Mutational analysis of a minibinder against a DUF2911 family protein

The target is a DUF2911 family protein from Chitinophagaceae, or possibly one domain of it.

Target sequence: MKKIAAFCTMLLASGMMLQAQETKKEAPKSPAASAKNAIAEVNYSQPSKRGREIFGKLVPYGEVWRTGANMSTDLTVKTDVMFGGQELKAGTYAVFTIPGEQEWTVILNSQPKQKGASEYEENKDKNVLEVKAPVEHTKTVQEKFTISFVKDNMVFSWDNVRVPVQLKKK

The site consists mostly of target loops, which carry the basic R50, R52 and R66 and the nonpolar P47, L58 and V64. They are joined by W158 on a strand and a short helix from A117 to E121. The binder is a 69-residue miniprotein.

Starting binder sequence: MLRDLSDEELVELVREAGFEAFQAALRKHPGIPRGQPSPEEVKALLAEGMLTKDDVAFALEAMGVEPPQ

Co-folded model of the target and the binder:
């Protein structure tokens, strides 16, 4: 290979790859986000995909995930509701999930404001509900982890994954 | 306490303790990204909050790492 081609290949491979990786690794903070409807409000932090493979990689399958970033995702229901087919008393709950390829387990814990996944094990005796929710795959990528209320569902969306779980007045 | 350190100080302790041992300690706890971490990946995860200081401190404590005095 001629000197110019070898030089460009080496510099492009090492310098541009290193620069690109360093730029991609300078993560922005995950901003606070919320969503609400007449009976519920969720407060969380909204991480971005940033070119990463999310479920099965960044967020492993089969392991508890804090379902967001920073402090716990906290769901407040203002009245008694049906959540994933089970009764849930009015109150504020930390939301944890166990992502799966075909379904997620959604866990509500009566200790909100947990400072990370490390506190989950200490507080898991305060889990009040565990429900299954189906995975829907989307063709369009959801860049930011988003929780929304759509009709009678609370919906988790990120990457090519959408997970609706029932939340409606009892 | 380890969780009171800056992100930079925590990343340096991870480097000193060894990232493979740190990964093993983290795998005992949920929500920890797979394929992790290089020290730079830990820094990014801390900045975005996908890994919290409490998570890192817990893993370092499990490895026997103590805060600098």
């Amino acid at each position: 290979m001629k000197k110019i081609a070898a030089f460009c290949t080496m510099l492009l491979a090492s310098g541009m790859m290193l620069q690109a990786q360093e730029t991609k690794k300078e993560a922005p903070k995950s901003p606070a986000a919320s969503a609400k409807n007449a009976i519920a409000e969720v407060n969380y932090s909204q991480p971005s995909k940033r070119g990463r493979e999310i479920f099965g990689k960044l967020v492993p399958y089969g392991e508890v995930w804090r379902t967001g970033a920073n402090m716990s995702t906290d769901l407040t229901v203002k009245t008694d509701v049906m959540f994933g087919g089970q009764e849930l008393k009015a109150g504020t709950y930390a939301v944890f999930t166990i992502p799966g390829e075909q379904e997620w387990t959604v866990i509500l814990n009566s200790q909100p404001k947990q400072k990370g996944a490390s506190e989950y094990e200490e507080n898991k005796d305060k889990n009040v509900l565990e429900v299954k929710a189906p995975v829907e795959h989307t063709k369009t990528v959801q860049e930011k982890f988003t929780i929304s209320f759509v009709k009678d569902n609370m919906v988790f969306s990120w990457d090519n994954v959408r997970v609706p779980v029932q939340l409606k007045k009892k | 306490m380890l969780r009171d350190l800056s992100d930079e100080e925590l990343v340096e302790l991870v480097r000193e303790a060894g990232f493979e041992a740190f990964q093993a300690a983290l795998r005992k706890h949920p929500g920890i990204p797979r394929g992790q971490p290089s020290p730079e990946e830990v820094k990014a995860l801390l900045a975005e909050g996908m890994l919290t200081k409490d998570d890192v401190a817990f893993a370092l404590e499990a490895m026997g790492v103590e805060p600098p005095q």

All structures and outcomes here are model predictions, so experiments might show different effects on binding. Mutations are made in the binder, and each candidate is compared with the parent sequence, the best design up to that point.

1. P30N+R34I+A47E scores below the parent sequence. Binder P30 rests against target V64 and E121, which asparagine only brushes, and isoleucine at 34 gives up a salt bridge to target E63. Position 47 is peripheral with either residue. The lost contacts may explain the decline, although no mutation is isolated.

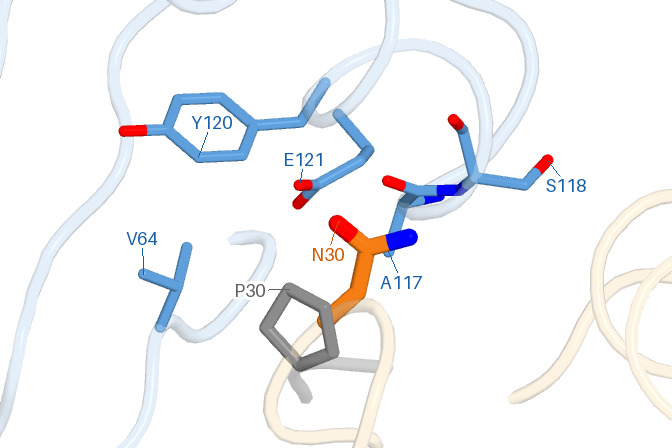
Close-up of P30N near target V64, Y120 and E121, with the old side chain gray, the new one orange and target residues blue. Throughout, dashed lines are the polar contacts of just the one model drawn; only those that persist from model to model count as bonds in the text.

2. E48N is predicted to destabilize the complex greatly, leaving the binder's placement uncertain. In the third binder helix, E48 forms salt bridges with target R50 and R52, and its backbone hydrogen-bonds to target S30. Asparagine is shorter and neutral, so it probably cannot satisfy the arginine pair.

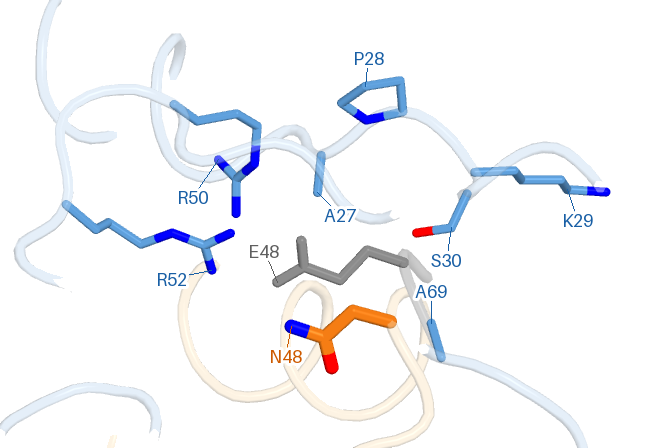
E48N laid onto the parent's pose, near target S30, R50 and R52.

3. G49M+D55L falls far below the parent in score and has no reliable binding geometry. Binder loop residue G49 makes a backbone hydrogen bond with target N70. D55, in the fourth binder helix, pairs with target R66 and hydrogen-bonds to target A117 and S118. Leucine cannot supply these polar interactions, though methionine may share the blame.

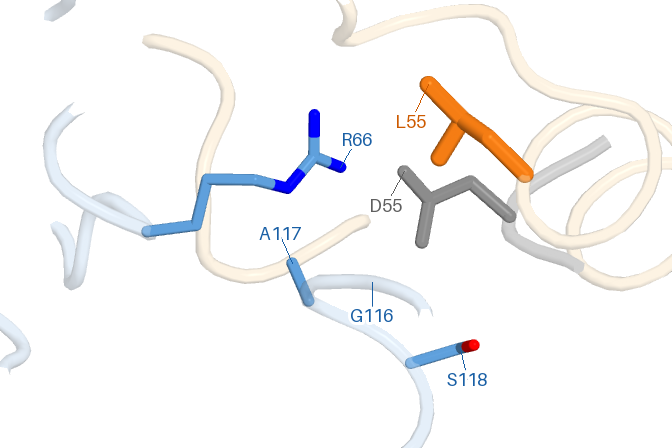
D55L laid onto the parent's pose, near target R66, A117 and S118.

4. For P30R+M50S, a large destabilization is predicted, and the model cannot settle on a pose. Binder M50 normally reaches from its loop to target P47, L58 and W158, a hydrophobic patch that small, polar serine would presumably leave unfilled. Arginine also replaces the proline lying against target V64, so the costs cannot be separated.

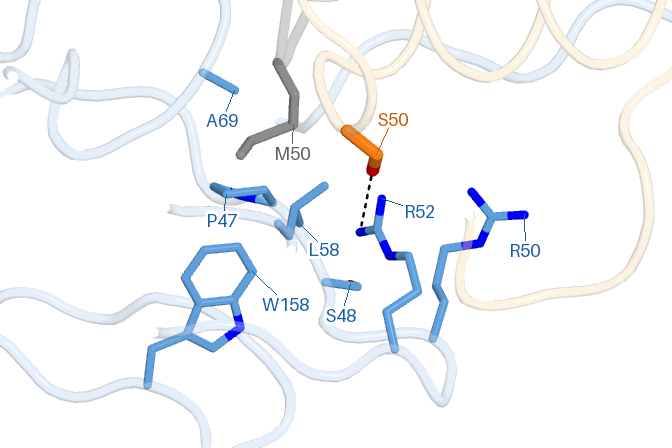
M50S near target P47, L58 and W158.

5. P30R+E48I+L51I scores far below the parent, with no dependable docked structure. Isoleucine at 48 removes the charge facing target R50 and R52, a plausible cause given E48N. The loss of binder P30 may add to this, while binder L51 only grazes target R66 to begin with.

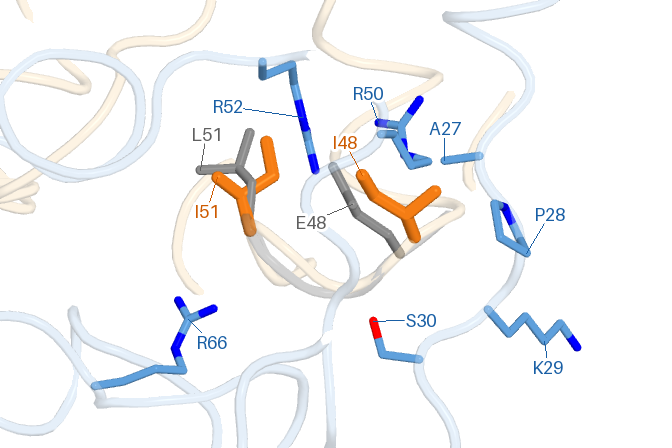
E48I and L51I laid onto the parent's pose, near target R50, R52 and R66.

6. I32Q+R34F scores about level with the parent, which is retained. Glutamine brings binder loop position 32 into faint contact with target E63, V64 and A117. Phenylalanine at 34 trades the salt bridge to target E63 for a backbone hydrogen bond with target L58, suggesting that this salt bridge is replaceable.

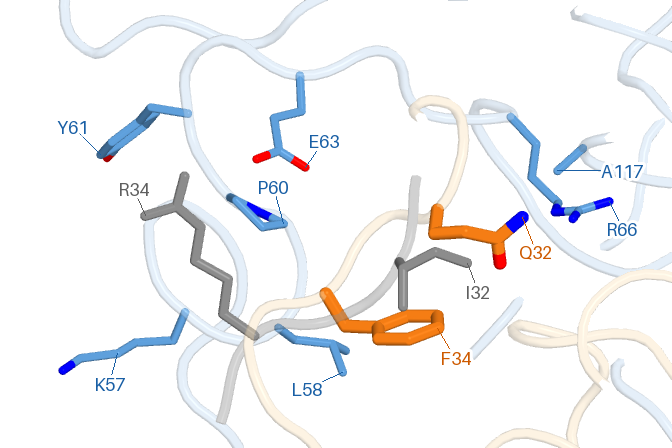
R34F and I32Q near target L58, E63 and A117.

7. E41Y+E48V is predicted to be strongly destabilizing, and its interface is unresolved. Binder E41 has no persistent target contact, whereas valine at 48 again deprives target R50 and R52 of their acidic partner. Position 48 is therefore the likelier cause.

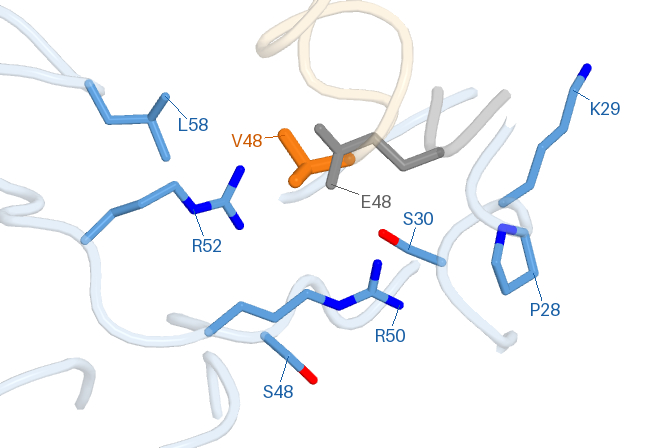
E48V near target S30, R50 and R52.

8. L45K scores below the parent and yields no trustworthy pose. Binder L45, in the third helix, lies lightly against target R52 and L58. Lysine would put a positive charge beside an arginine and a leucine, which may explain why so slight a contact matters.

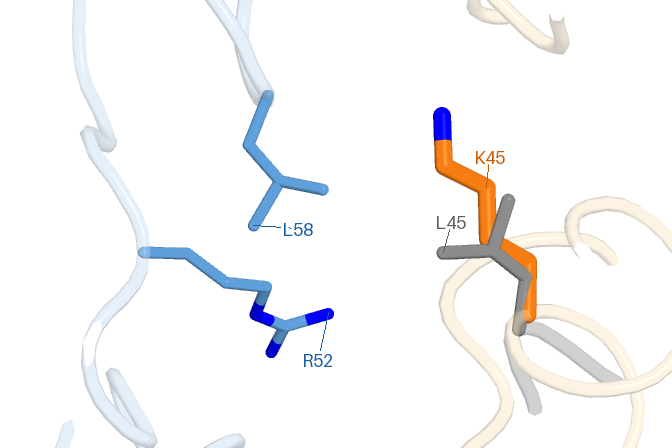
L45K near target R52 and L58.

9. With G31Y+D55T the score drops far below the parent's, and the binder's position becomes doubtful. Binder G31 hydrogen-bonds to the backbone of target V64, a close approach that tyrosine could obstruct. Threonine at 55 keeps a polar group but lacks the charge that pairs with target R66. Either could be responsible.

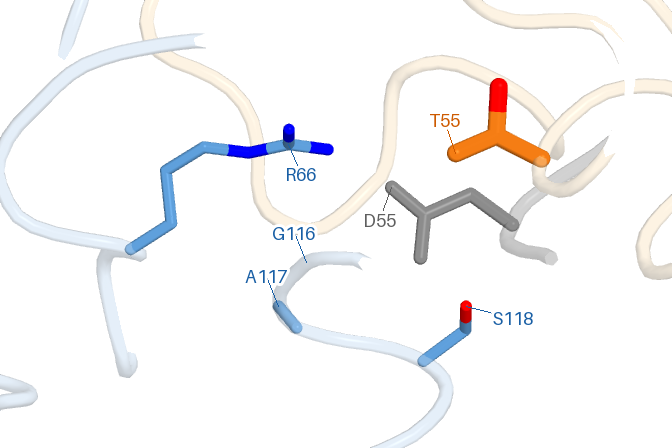
D55T near target R66, A117 and S118.

10. I32L+D55N is predicted to destabilize the complex, again without a well-defined pose. Binder I32 makes no lasting target contact in the parent. Asparagine preserves the shape of D55 and some of its hydrogen bonding capacity, but cannot form the salt bridge with target R66, so the charge itself appears to matter.

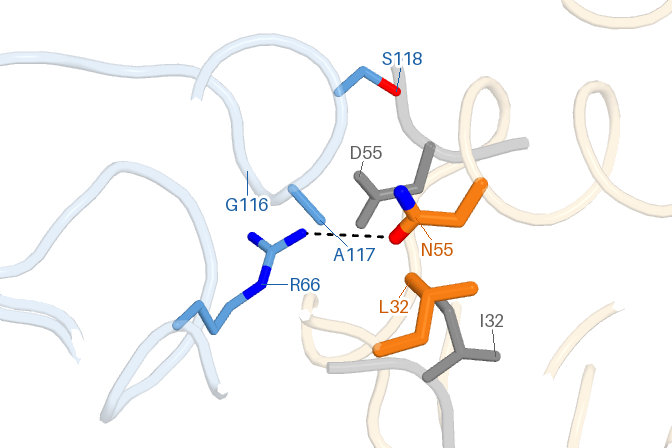
D55N and I32L near target R66, A117 and S118.

11. P33G scores far above the parent and becomes the new parent sequence. Proline in this binder loop only skims target L58 and P60, whereas glycine forms a backbone hydrogen bond with target V64. Glycine frees the backbone amide and adds flexibility, which probably lets the loop settle onto the target. Elsewhere, binder D54 gains packing against target G116 and hydrogen bonds to the backbone of target A117 and S118.

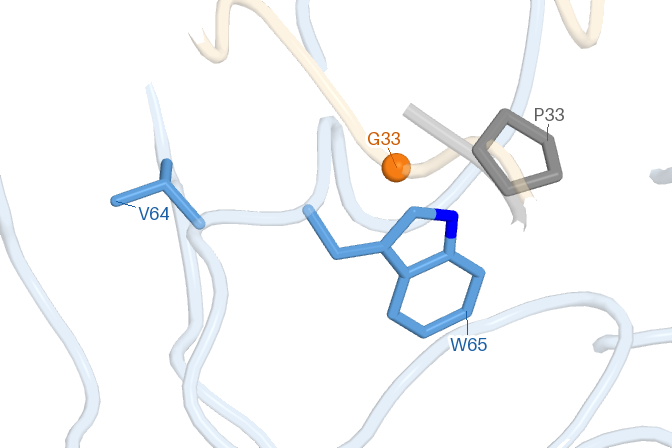
P33G near target V64 and W65, with the earlier binder laid onto the candidate's pose.

12. R34I+K43D is predicted to stabilize the complex and is carried forward. In the current parent, binder R34 has only glancing contact with target L58 and P60; isoleucine makes a hydrophobic contact with that leucine, and binder P30 now meets target Y120. Position 43 stays clear of the target, so R34I is the likelier contributor. Its presence in the lower-scoring first candidate suggests that context matters.

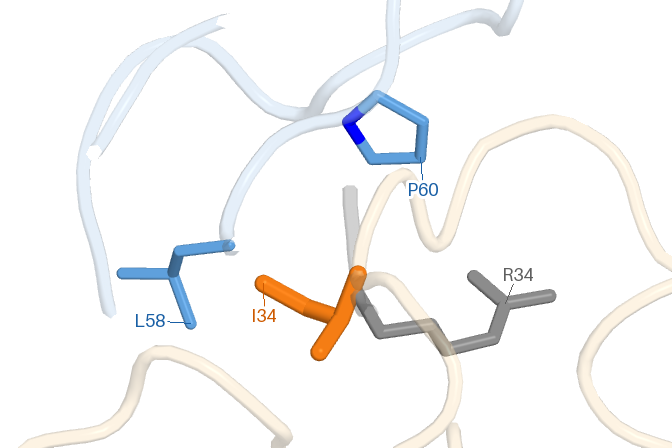
R34I near target L58 and P60.

13. G33I+A47L+G49Q scores far below the parent. Isoleucine at 33 loses the backbone hydrogen bond to target V64, and binder P30 leaves target Y120. Leucine at 47 remains marginal, while glutamine at 49 keeps the backbone bond to target N70 and adds contacts with it. The contacts thus point toward position 33, where a branched side chain may hinder the backbone's approach.

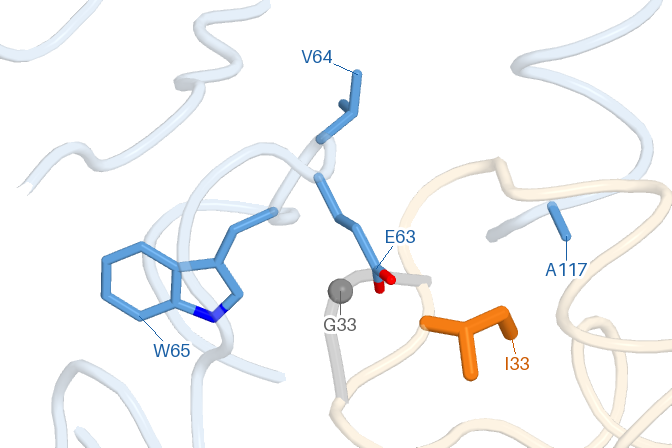
G33I near target E63, V64, W65 and A117.

14. A large predicted destabilization follows I34M+G49I+D54E, for which no credible pose emerges. The mutations alter binder I34 against target L58, binder G49 against target N70, and binder D54, which hydrogen-bonds to target A117 and S118. Glutamate keeps the charge but may be too long for that snug fit, although its effect is not isolated.

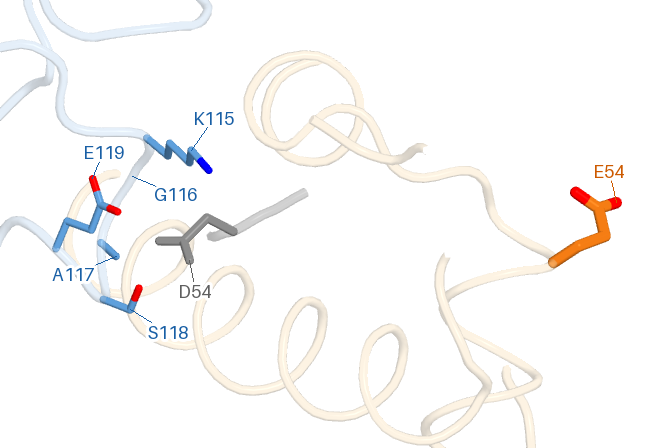
D54E laid onto the parent's pose, near target K115 to E119.

15. G35R+Q36A+P37T is predicted to stabilize the complex greatly and replaces the parent sequence. Arginine at binder loop position 35 retains glycine's backbone bond to target L58, adds hydrogen bonds to the backbone of target G56 and K57, and lies against target K57 and P60. Binder I34 loses its packing on target L58, but binder R27 gains a salt bridge with target E63, and the backbones of binder G31 and I32 bond to target R66 and V64, respectively. Positions 36 and 37 form no steady contacts, yet could help by reshaping the loop.

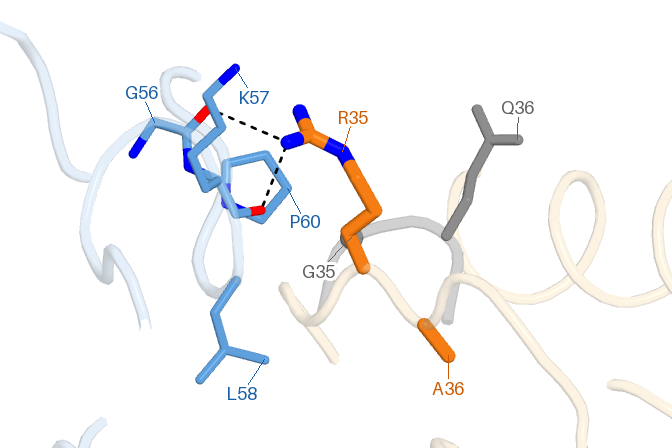
G35R and Q36A near target G56, K57, L58 and P60.

16. D55P scores far below the parent. The salt bridge to target R66 and the hydrogen bond to the backbone of target A117 both disappear, and proline may also distort the binder's fourth helix. The disturbance extends to binder P30, which shifts from target V64 and Y120 to E121, and to binder G31, which loses its bond to target V64.

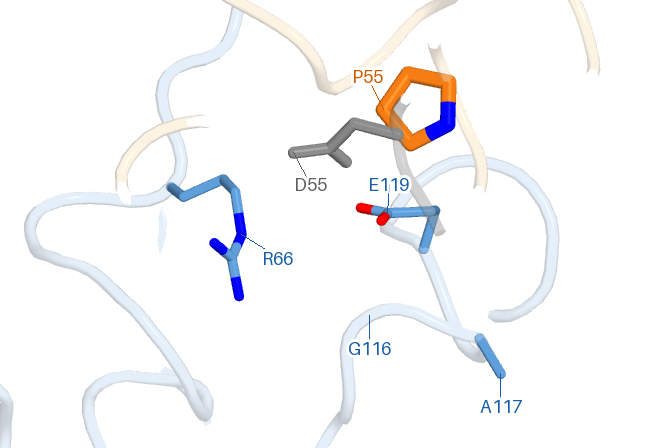
D55P near target R66, G116, A117 and E119.

17. L46G is predicted to destabilize the complex. Neither residue has a steady target contact, so direct interactions do not explain the result. Glycine may loosen the binder's third helix, and the backbone bond from binder G31 to target R66 is lost.

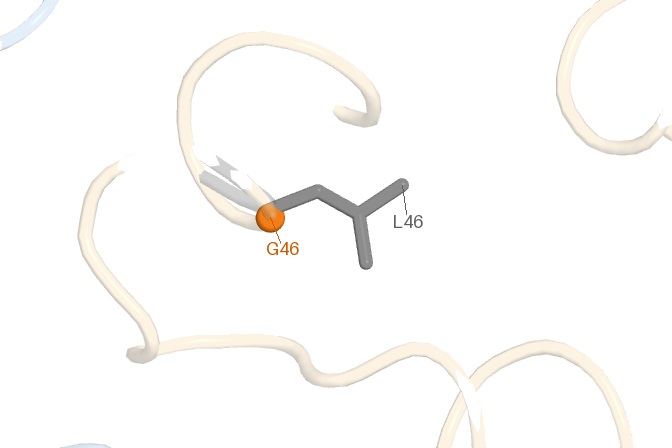
L46G, with no target residue close enough to be drawn.

The best design is candidate 15, which carries P33G+R34I+G35R+Q36A+P37T+K43D. It scores far above the starting binder, and its interface is predicted with confidence.

Final binder sequence: MLRDLSDEELVELVREAGFEAFQAALRKHPGIGIRATSPEEVDALLAEGMLTKDDVAFALEAMGVEPPQ

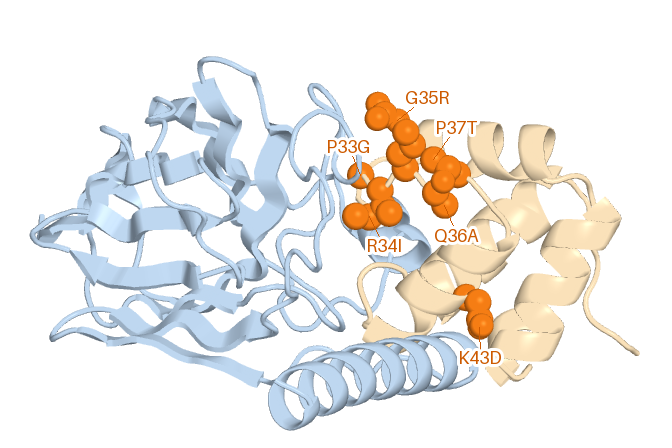
The whole final complex, with the target pale blue, the binder pale orange and side chains that differ from the start as orange spheres.

The predictions favor a binder with acidic anchors: glutamate at 48 for target R50 and R52, and aspartate at 55 for target R66. Every candidate that replaces either scores lower. The best design also keeps a short aspartate at 54 against target A117 and S118, and nonpolar side chains at 30, 45 and 50, the last covering target P47 and W158.

The predictions further favor a binder loop that lays its backbone along target V64, with glycine at 33 and probably at 31. In the best design this loop ends with isoleucine at 34 against target W65 and arginine at 35 reaching the backbone of target G56 and K57, a pair tested only alongside other mutations. The changes to avoid are loss of either acidic anchor, proline or a branched residue at 33, lysine at 45, and glycine at 46, even though that position does not itself contact the target.